Designing a nanobody against carboxyvinyl-carboxyphosphonate phosphorylmutase

The target is carboxyvinyl-carboxyphosphonate phosphorylmutase from Pseudomonadota.

Target sequence: MTQVEKAIRFKQLHQKGAPLVLYNIWDAGGAKALAEAGASAVATGSWSVAAAHGYPDGEAIPLDLALSVVERICATVNLPVTVDFEGGYATEPSEVAENTRKVIRAGAVGINFEDRIVNGKGLHKVEAQVARIKAIRATAEEEGVPLFINARTDLFLSAKPDDHADLVSDALTREAAYAAAGADGFFVPGLTDHDLIRQITEAASLPVNVMMRGALETVADATATGAARASFGPAPYARYLSDLQAAYMEATKPA

Starting nanobody: EVQLVESGGGLVQAGGSLRLFCAASGFPVDDYWMAWLRQAPGKRREWVATITDYDEIYYADSVKDRFTISRDNAKNTVSLQMNSLKPEDTAIYFCARMNPELLPGIVLAAEYWGQGTQVTVSS

Folding the sequences together gives this model.
Amino acid sequence: MTQVEKAIRFKQLHQKGAPLVLYNIWDAGGAKALAEAGASAVATGSWSVAAAHGYPDGEAIPLDLALSVVERICATVNLPVTVDFEGGYATEPSEVAENTRKVIRAGAVGINFEDRIVNGKGLHKVEAQVARIKAIRATAEEEGVPLFINARTDLFLSAKPDDHADLVSDALTREAAYAAAGADGFFVPGLTDHDLIRQITEAASLPVNVMMRGALETVADATATGAARASFGPAPYARYLSDLQAAYMEATKPA
Amino acid sequence: EVQLVESGGGLVQAGGSLRLFCAASGFPVDDYWMAWLRQAPGKRREWVATITDYDEIYYADSVKDRFTISRDNAKNTVSLQMNSLKPEDTAIYFCARMNPELLPGIVLAAEYWGQGTQVTVSS
Repeated sequence: MTQVEKAIRFKQLHQKGAPLVLYNIWDAGGAKALAEAGASAVATGSWSVAAAHGYPDGEAIPLDLALSVVERICATVNLPVTVDFEGGYATEPSEVAENTRKVIRAGAVGINFEDRIVNGKGLHKVEAQVARIKAIRATAEEEGVPLFINARTDLFLSAKPDDHADLVSDALTREAAYAAAGADGFFVPGLTDHDLIRQITEAASLPVNVMMRGALETVADATATGAARASFGPAPYARYLSDLQAAYMEATKPA
Repeated sequence: EVQLVESGGGLVQAGGSLRLFCAASGFPVDDYWMAWLRQAPGKRREWVATITDYDEIYYADSVKDRFTISRDNAKNTVSLQMNSLKPEDTAIYFCARMNPELLPGIVLAAEYWGQGTQVTVSS
């Protein structure tokens, strides 16, 4: 498949009732393992890629190093690859767009792009994030790749669960604005209440991605909410490290 | 640059109390999940307590009702009040900034941590 064919396929995989499952990986070896396990697409996690290379989260890993990981993944599997792009490694729309060009040229067909001000306070205002999404969309059009822009909102990660119901209206305002700006998906990490997710999936124009955590225990839970995509965030890498520690402790255990 | 500097460790008798402090620089502590971790000699690092950026607090079962985590936003500090100390509490205590996408209690969610402060509880 060409990169354009992979991008078209990736968008088609987002379906209510049969959500795309993305078990986040951090290197080409993990991507190969998931391809062999029958995965339809692969996704990086930003914390996982950074931590695997000795960097903290929050755009601390150099962009060129993160892109070399993406290049190796795209070269190793014949699957659509989406990248956790965090806040785009810049604030200004033109700089975000140029960084996105590099992601596309690495072979990726999708990005997660969040409205959190990375290493700062709060979220970008709706209008500012819209300008950033528009710049990404324009750059993807120039490159000739229908890049899947999964617009992430951190509204729910930044609030206690008891307040999540009060944020649904704000999330839907952002969803509508991001959709009009050229986003292809809407991602609500931290929201795990089934009824609240359903309120979003029923009102949203875009396919909705949920992060598996807490009350979202199984893919069937995500399916029942009307989500079109389920991903696992940093949990796969955290589990991998925990299993590695356990295996080391067992191997070095006194007889 | 993000830095976390722990202080307040020392030698204390069983049943005694001690207060640890964490001075943070390079970020506001009230915008992040902050935690205390500890590591006894020859043991795995373990989670002690977390305070979220929205003021919810979680404790490991082994310290619940004896330890209190708190945050002073004006001083940009996190504290751990430790009461009814036991010899099993002897460890190096670390202040950490945690990835909020993982559940509380996951040690490997720590993104930054300090050099640690030694707490020794004698019997």

The structures here are computed, not measured, and every verdict on binding is a prediction drawn from them.

The first design is Y54E/L102M. The nanobody's Tyr54, in CDR2, rests against target residues Ser158, Ala159 and Lys160, while Leu102, in CDR3, nestles among the target's Trp47, Pro234, Ala235 and Ala238. The prediction flags this pair as far looser than its parent, the starting sequence. No reliable binding pose emerges, so contacts cannot explain the loss.

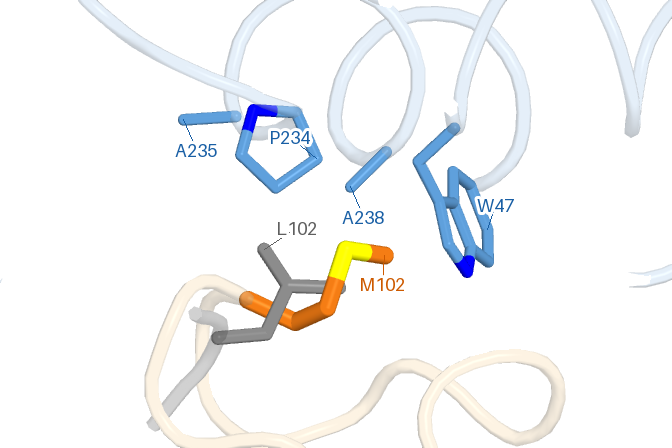
L102M beside target residues Trp47, Pro234, Ala235 and Ala238, with the old side chain gray, the new one orange and the target blue. In every panel, a dashed line is a polar contact in that particular model; the text goes by what most predictions agree on, which may be fewer bonds.

L108Q changes a CDR3 leucine lying along the target's helical residues Leu241, Ser242 and Gln245. It is predicted to improve binding greatly, and this design becomes the parent. Gln108 keeps Leu241 and Ser242 as neighbors, adds Ala238 and hydrogen bonds to Gln245. This partly polar surface probably suits a slender side chain with an amide tip.

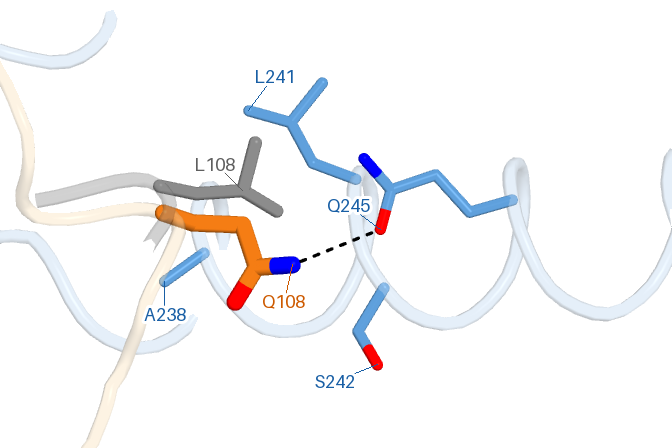
L108Q with target residues Ala238, Leu241, Ser242 and Gln245.

D31T/Y54S/I106L spans all three binding loops. Asp31, in CDR1, forms a salt bridge with target Lys121, Tyr54 leans on the target's Ala159 to Pro161 loop, and Ile106 grazes target Ala238. Here's the takeaway: predicted binding deteriorates sharply. Thr31 touches target Gly120 and Lys121, and the nanobody's Asp30 takes over the salt bridge. Ser54 reaches only Ala159 and Leu106 finds no lasting partner, so lost packing may be responsible.

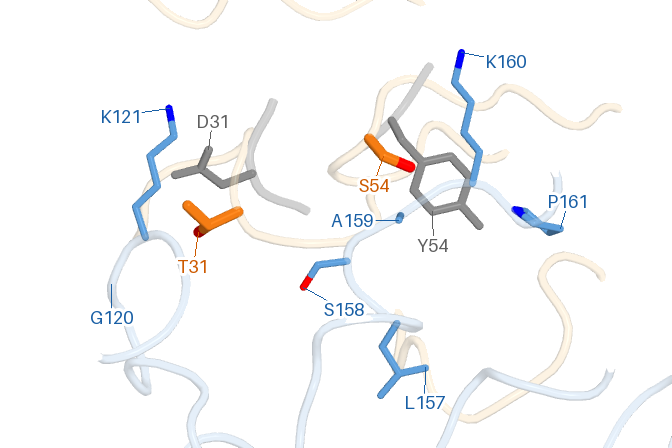
Y54S and D31T with target residues Gly120, Lys121 and Leu157 through Pro161.

N99H replaces a CDR3 asparagine that sits against target Trp47. Versus the parent, this variant is expected to be the weaker binder. His99 keeps Trp47 and adds a hydrogen bond to target Asp57, so its contacts don't explain the decline.

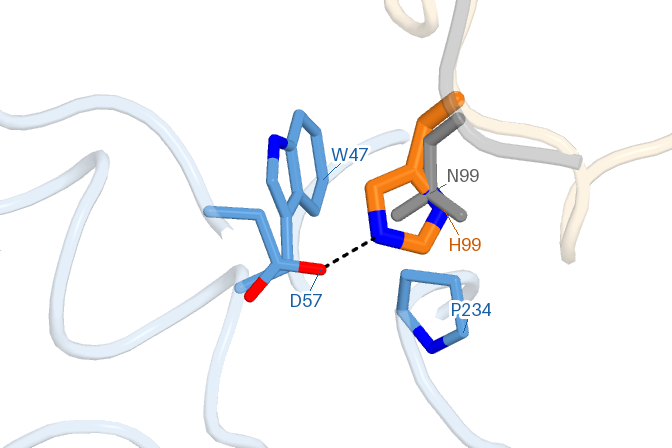
N99H with target residues Trp47, Asp57 and Pro234.

W33M/L102Y/I106L alters Leu102, in the target's Trp47 patch, along with Trp33 and Ile106, which only brush target Arg213 and Ala238, respectively. The modeled outcome is a much less stable complex. Tyr102 makes hydrogen bonds with target Arg213 and Pro234 but loses Trp47 and Ala235, and neither Met33 nor Leu106 holds a contact. The ring may fit this patch less well than leucine.

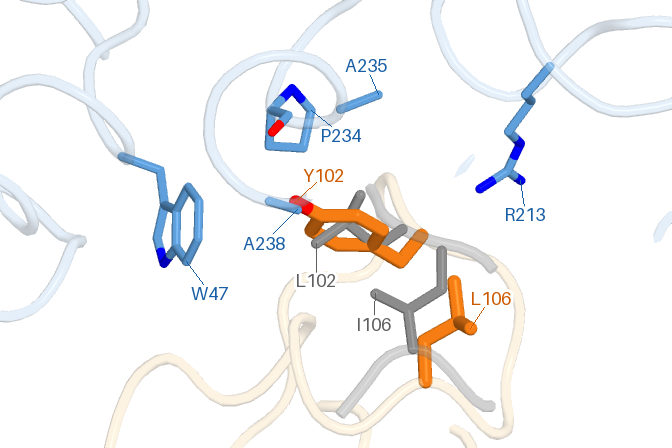
L102Y and I106L with target residues Trp47, Arg213, Pro234, Ala235 and Ala238.

E56D/Q108A shortens two side chains: CDR2's Glu56, which touches target Lys160 near the like-charged Asp162, and Gln108, the partner of target Gln245. In a word, the prediction is worse. Asp56 only skims the target, and Ala108 retains just Ala238. Losing glutamine's packing and hydrogen bond is a plausible cause.

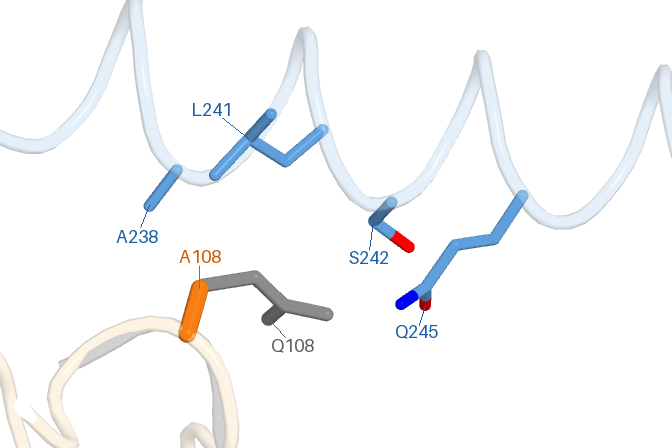
Q108A with target residues Ala238, Leu241, Ser242 and Gln245.

Y54L/N99Y/E101V changes Tyr54 at the target's Lys160 loop, Asn99 at target Trp47, and CDR3's Glu101, which has a salt bridge to target Arg152 and a backbone hydrogen bond to Arg213. The trio is flagged as far looser in predicted binding. The nanobody shifts, with Leu54 meeting target Ser158 and Ala159, Tyr99 meeting Asp57, and Val101 meeting Trp47 and Pro234. Valine cannot pair with Arg152, which may remove an anchor.

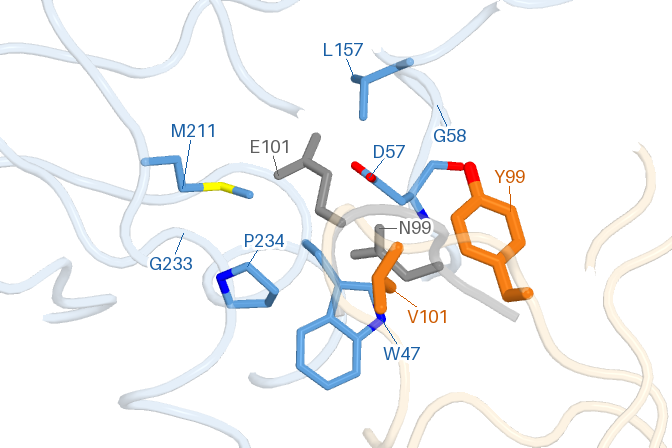
E101V and N99Y with target residues including Trp47, Asp57, Met211 and Pro234.

Y54E/L103Q swaps Tyr54, on that same loop, and CDR3's Leu103, which lies against target Arg213. The pair is predicted to impair binding. Gln103 gains a hydrogen bond to the backbone of target Gly214, but Glu54 hardly reaches Ser158 and Lys160. A negative charge there seems a poor trade for a broad ring.

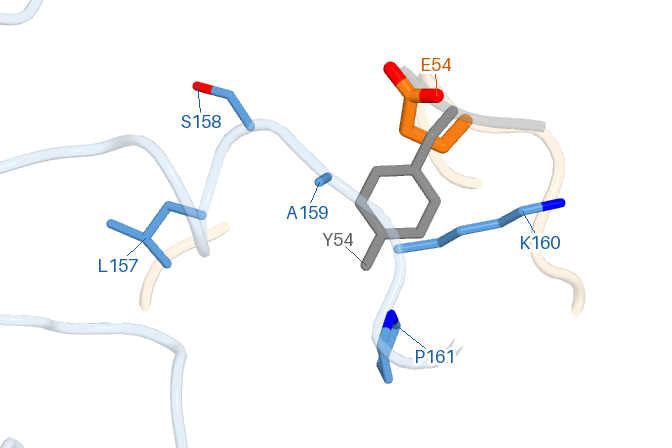
Y54E with target residues Leu157 through Pro161.

D31P/L102V replaces Asp31, paired with target Lys121, and Leu102, seated by target Trp47. The takeaway this time is that modeled binding deteriorates steeply. Pro31 merely brushes target Arg116 and Gly120, while Asp30 picks up the salt bridge. Val102 keeps only target Pro234, suggesting that valine is too short to span the patch.

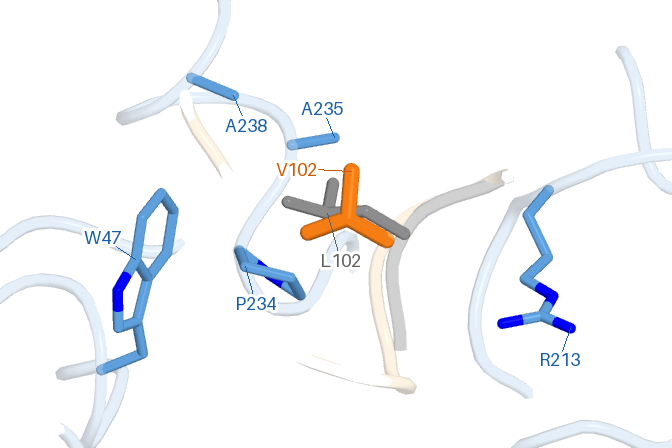
L102V with target residues Trp47, Arg213, Pro234, Ala235 and Ala238.

Y54F/E101P revisits Tyr54, at the target's Lys160 loop, and Glu101, at target Arg152. Versus the parent, this variant is predicted to be a much weaker binder. Phe54 packs much as tyrosine does, but Pro101 only grazes target Leu157, the pose moves, and the backbone hydrogen bonds to target Arg213 disappear. Proline, lacking both a charge and a backbone NH, is the likelier culprit.

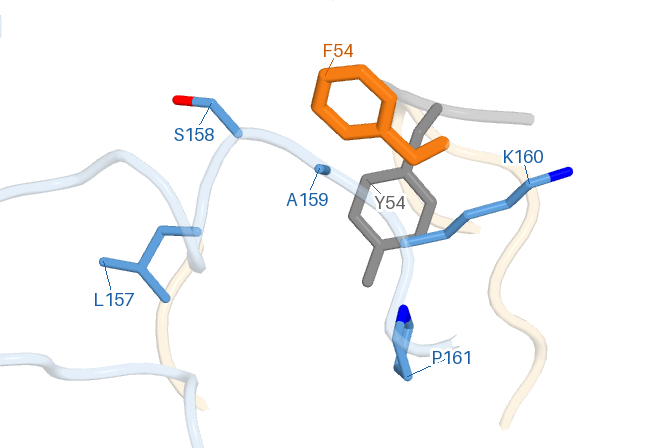
Y54F with target residues Leu157 through Pro161.

P100R/L103E changes two CDR3 residues at target Arg213: Pro100 bonds to it through the backbone, and Leu103 leans on it. The computed outcome is a more stable complex, and both substitutions join L108Q in the parent. Arg100 keeps the backbone bond and adds a salt bridge to target Asp154, packing against Leu157 and a hydrogen bond to Ser158. Glu103 stays on Arg213 and bonds to the backbone of target Gly214. Together these gains probably outweigh repulsion between Arg100 and target Arg116.

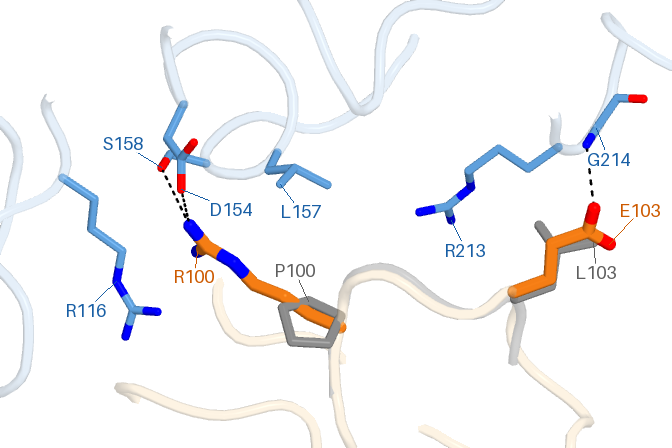
P100R and L103E with target residues Arg116, Asp154, Leu157, Ser158, Arg213 and Gly214.

R100W/Q108Y puts aromatic rings in place of Arg100, at target Asp154, and Gln108, at target Gln245. Summed up briefly, the prediction is much worse. Trp100 touches only target Arg116, whereas Tyr108 still bonds to Gln245 but loses Ala238. The loss of arginine's polar network probably contributes.

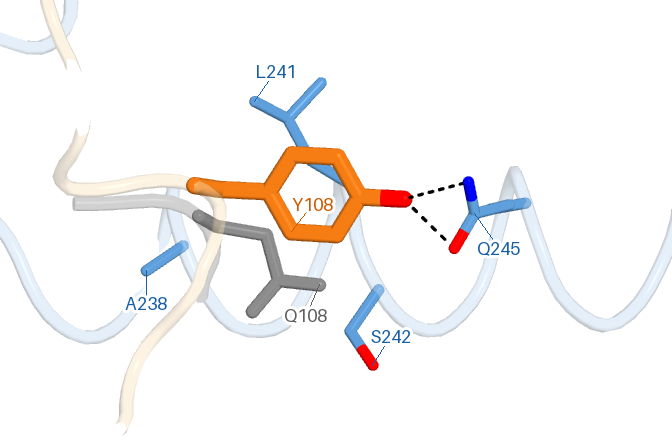
Q108Y with target residues Ala238, Leu241, Ser242 and Gln245.

D31P/N99H/E111W alters Asp31 at target Lys121, Asn99 at target Trp47, and CDR3's Glu111, which hydrogen bonds to Trp47 and the backbone of target Asp57, close to that residue's negative charge. The prediction flags this design as tighter than the parent, and all three substitutions carry forward. Trp111 spreads over target Ala51, Gly54, Tyr55 and Pro56. His99 touches target Trp47 and Pro234 and bonds to Asp57, while Pro31 meets target Gly120 and Lys121 and makes a backbone hydrogen bond to Arg116. Trading charge repulsion for broad packing at position 111 may drive the gain, but no design isolates it. Since N99H alone fares worse in an earlier parent, histidine may depend on its neighbors or simply be carried along.

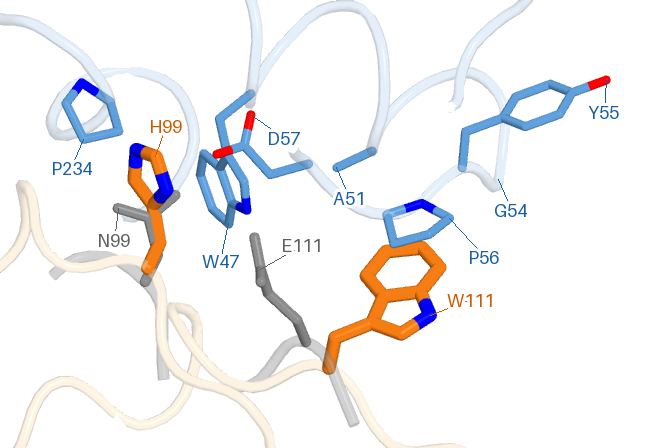
E111W and N99H with target residues Trp47, Ala51, Gly54 through Asp57 and Pro234.

D30Q/Q108Y changes CDR1's Asp30, now salt bridged to target Lys121, and Gln108 on the target's helix. The pair is expected to impair binding severely, so the parent stays. Gln30 still touches Lys121 without the charge pairing, and Tyr108 lies on the helix without bonding to Gln245. Packing alone apparently cannot replace those polar links.

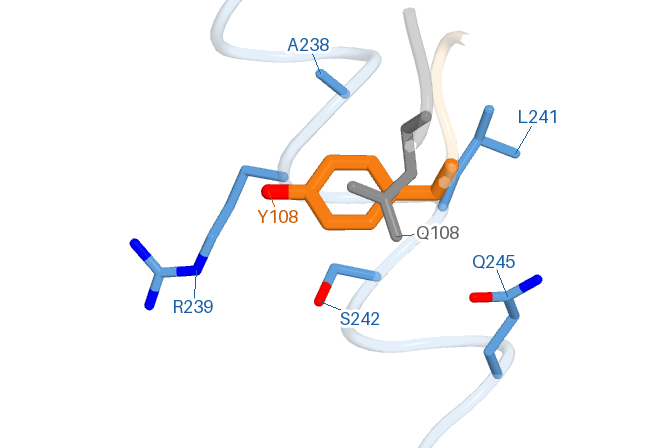
Q108Y with target residues Ala238, Arg239, Leu241, Ser242 and Gln245.

The best design overall is D31P/N99H/P100R/L103E/L108Q/E111W, with a confidently modeled interface and far better predicted binding than the start.

Final nanobody: EVQLVESGGGLVQAGGSLRLFCAASGFPVDPYWMAWLRQAPGKRREWVATITDYDEIYYADSVKDRFTISRDNAKNTVSLQMNSLKPEDTAIYFCARMHRELEPGIVQAAWYWGQGTQVTVSS

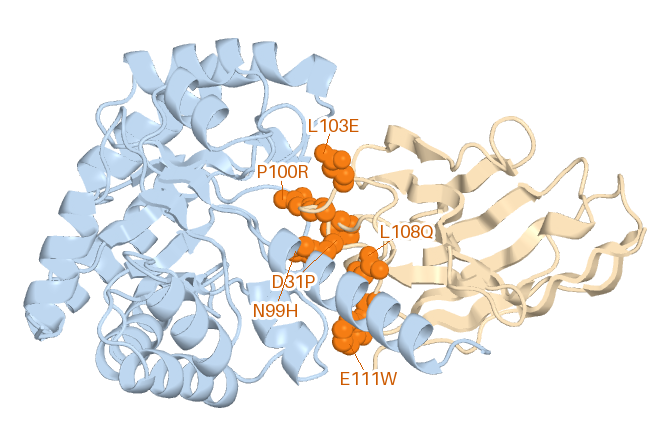
The final complex, with the target pale blue, the nanobody pale orange and the side chains that differ from the start as orange spheres.

Against this target, the predictions favor an interface carried by CDR3. The clearest preference is glutamine at position 108, bonding to target Gln245. The others are inferred from combined substitutions: Arg100 and Glu101 to complement the target's Asp154 and Arg152, Leu102 to fill the hydrophobic patch around target Trp47 and Pro234, Glu103 to bond to target Gly214, and Trp111 to cover the surface around target Pro56. Outside CDR3, the predictions favor an acidic residue near target Lys121 and an aromatic ring at position 54. They disfavor designs that remove the charge at nanobody positions 100 or 101, exchange Leu102 for methionine, tyrosine or valine, or put leucine, alanine or tyrosine at position 108.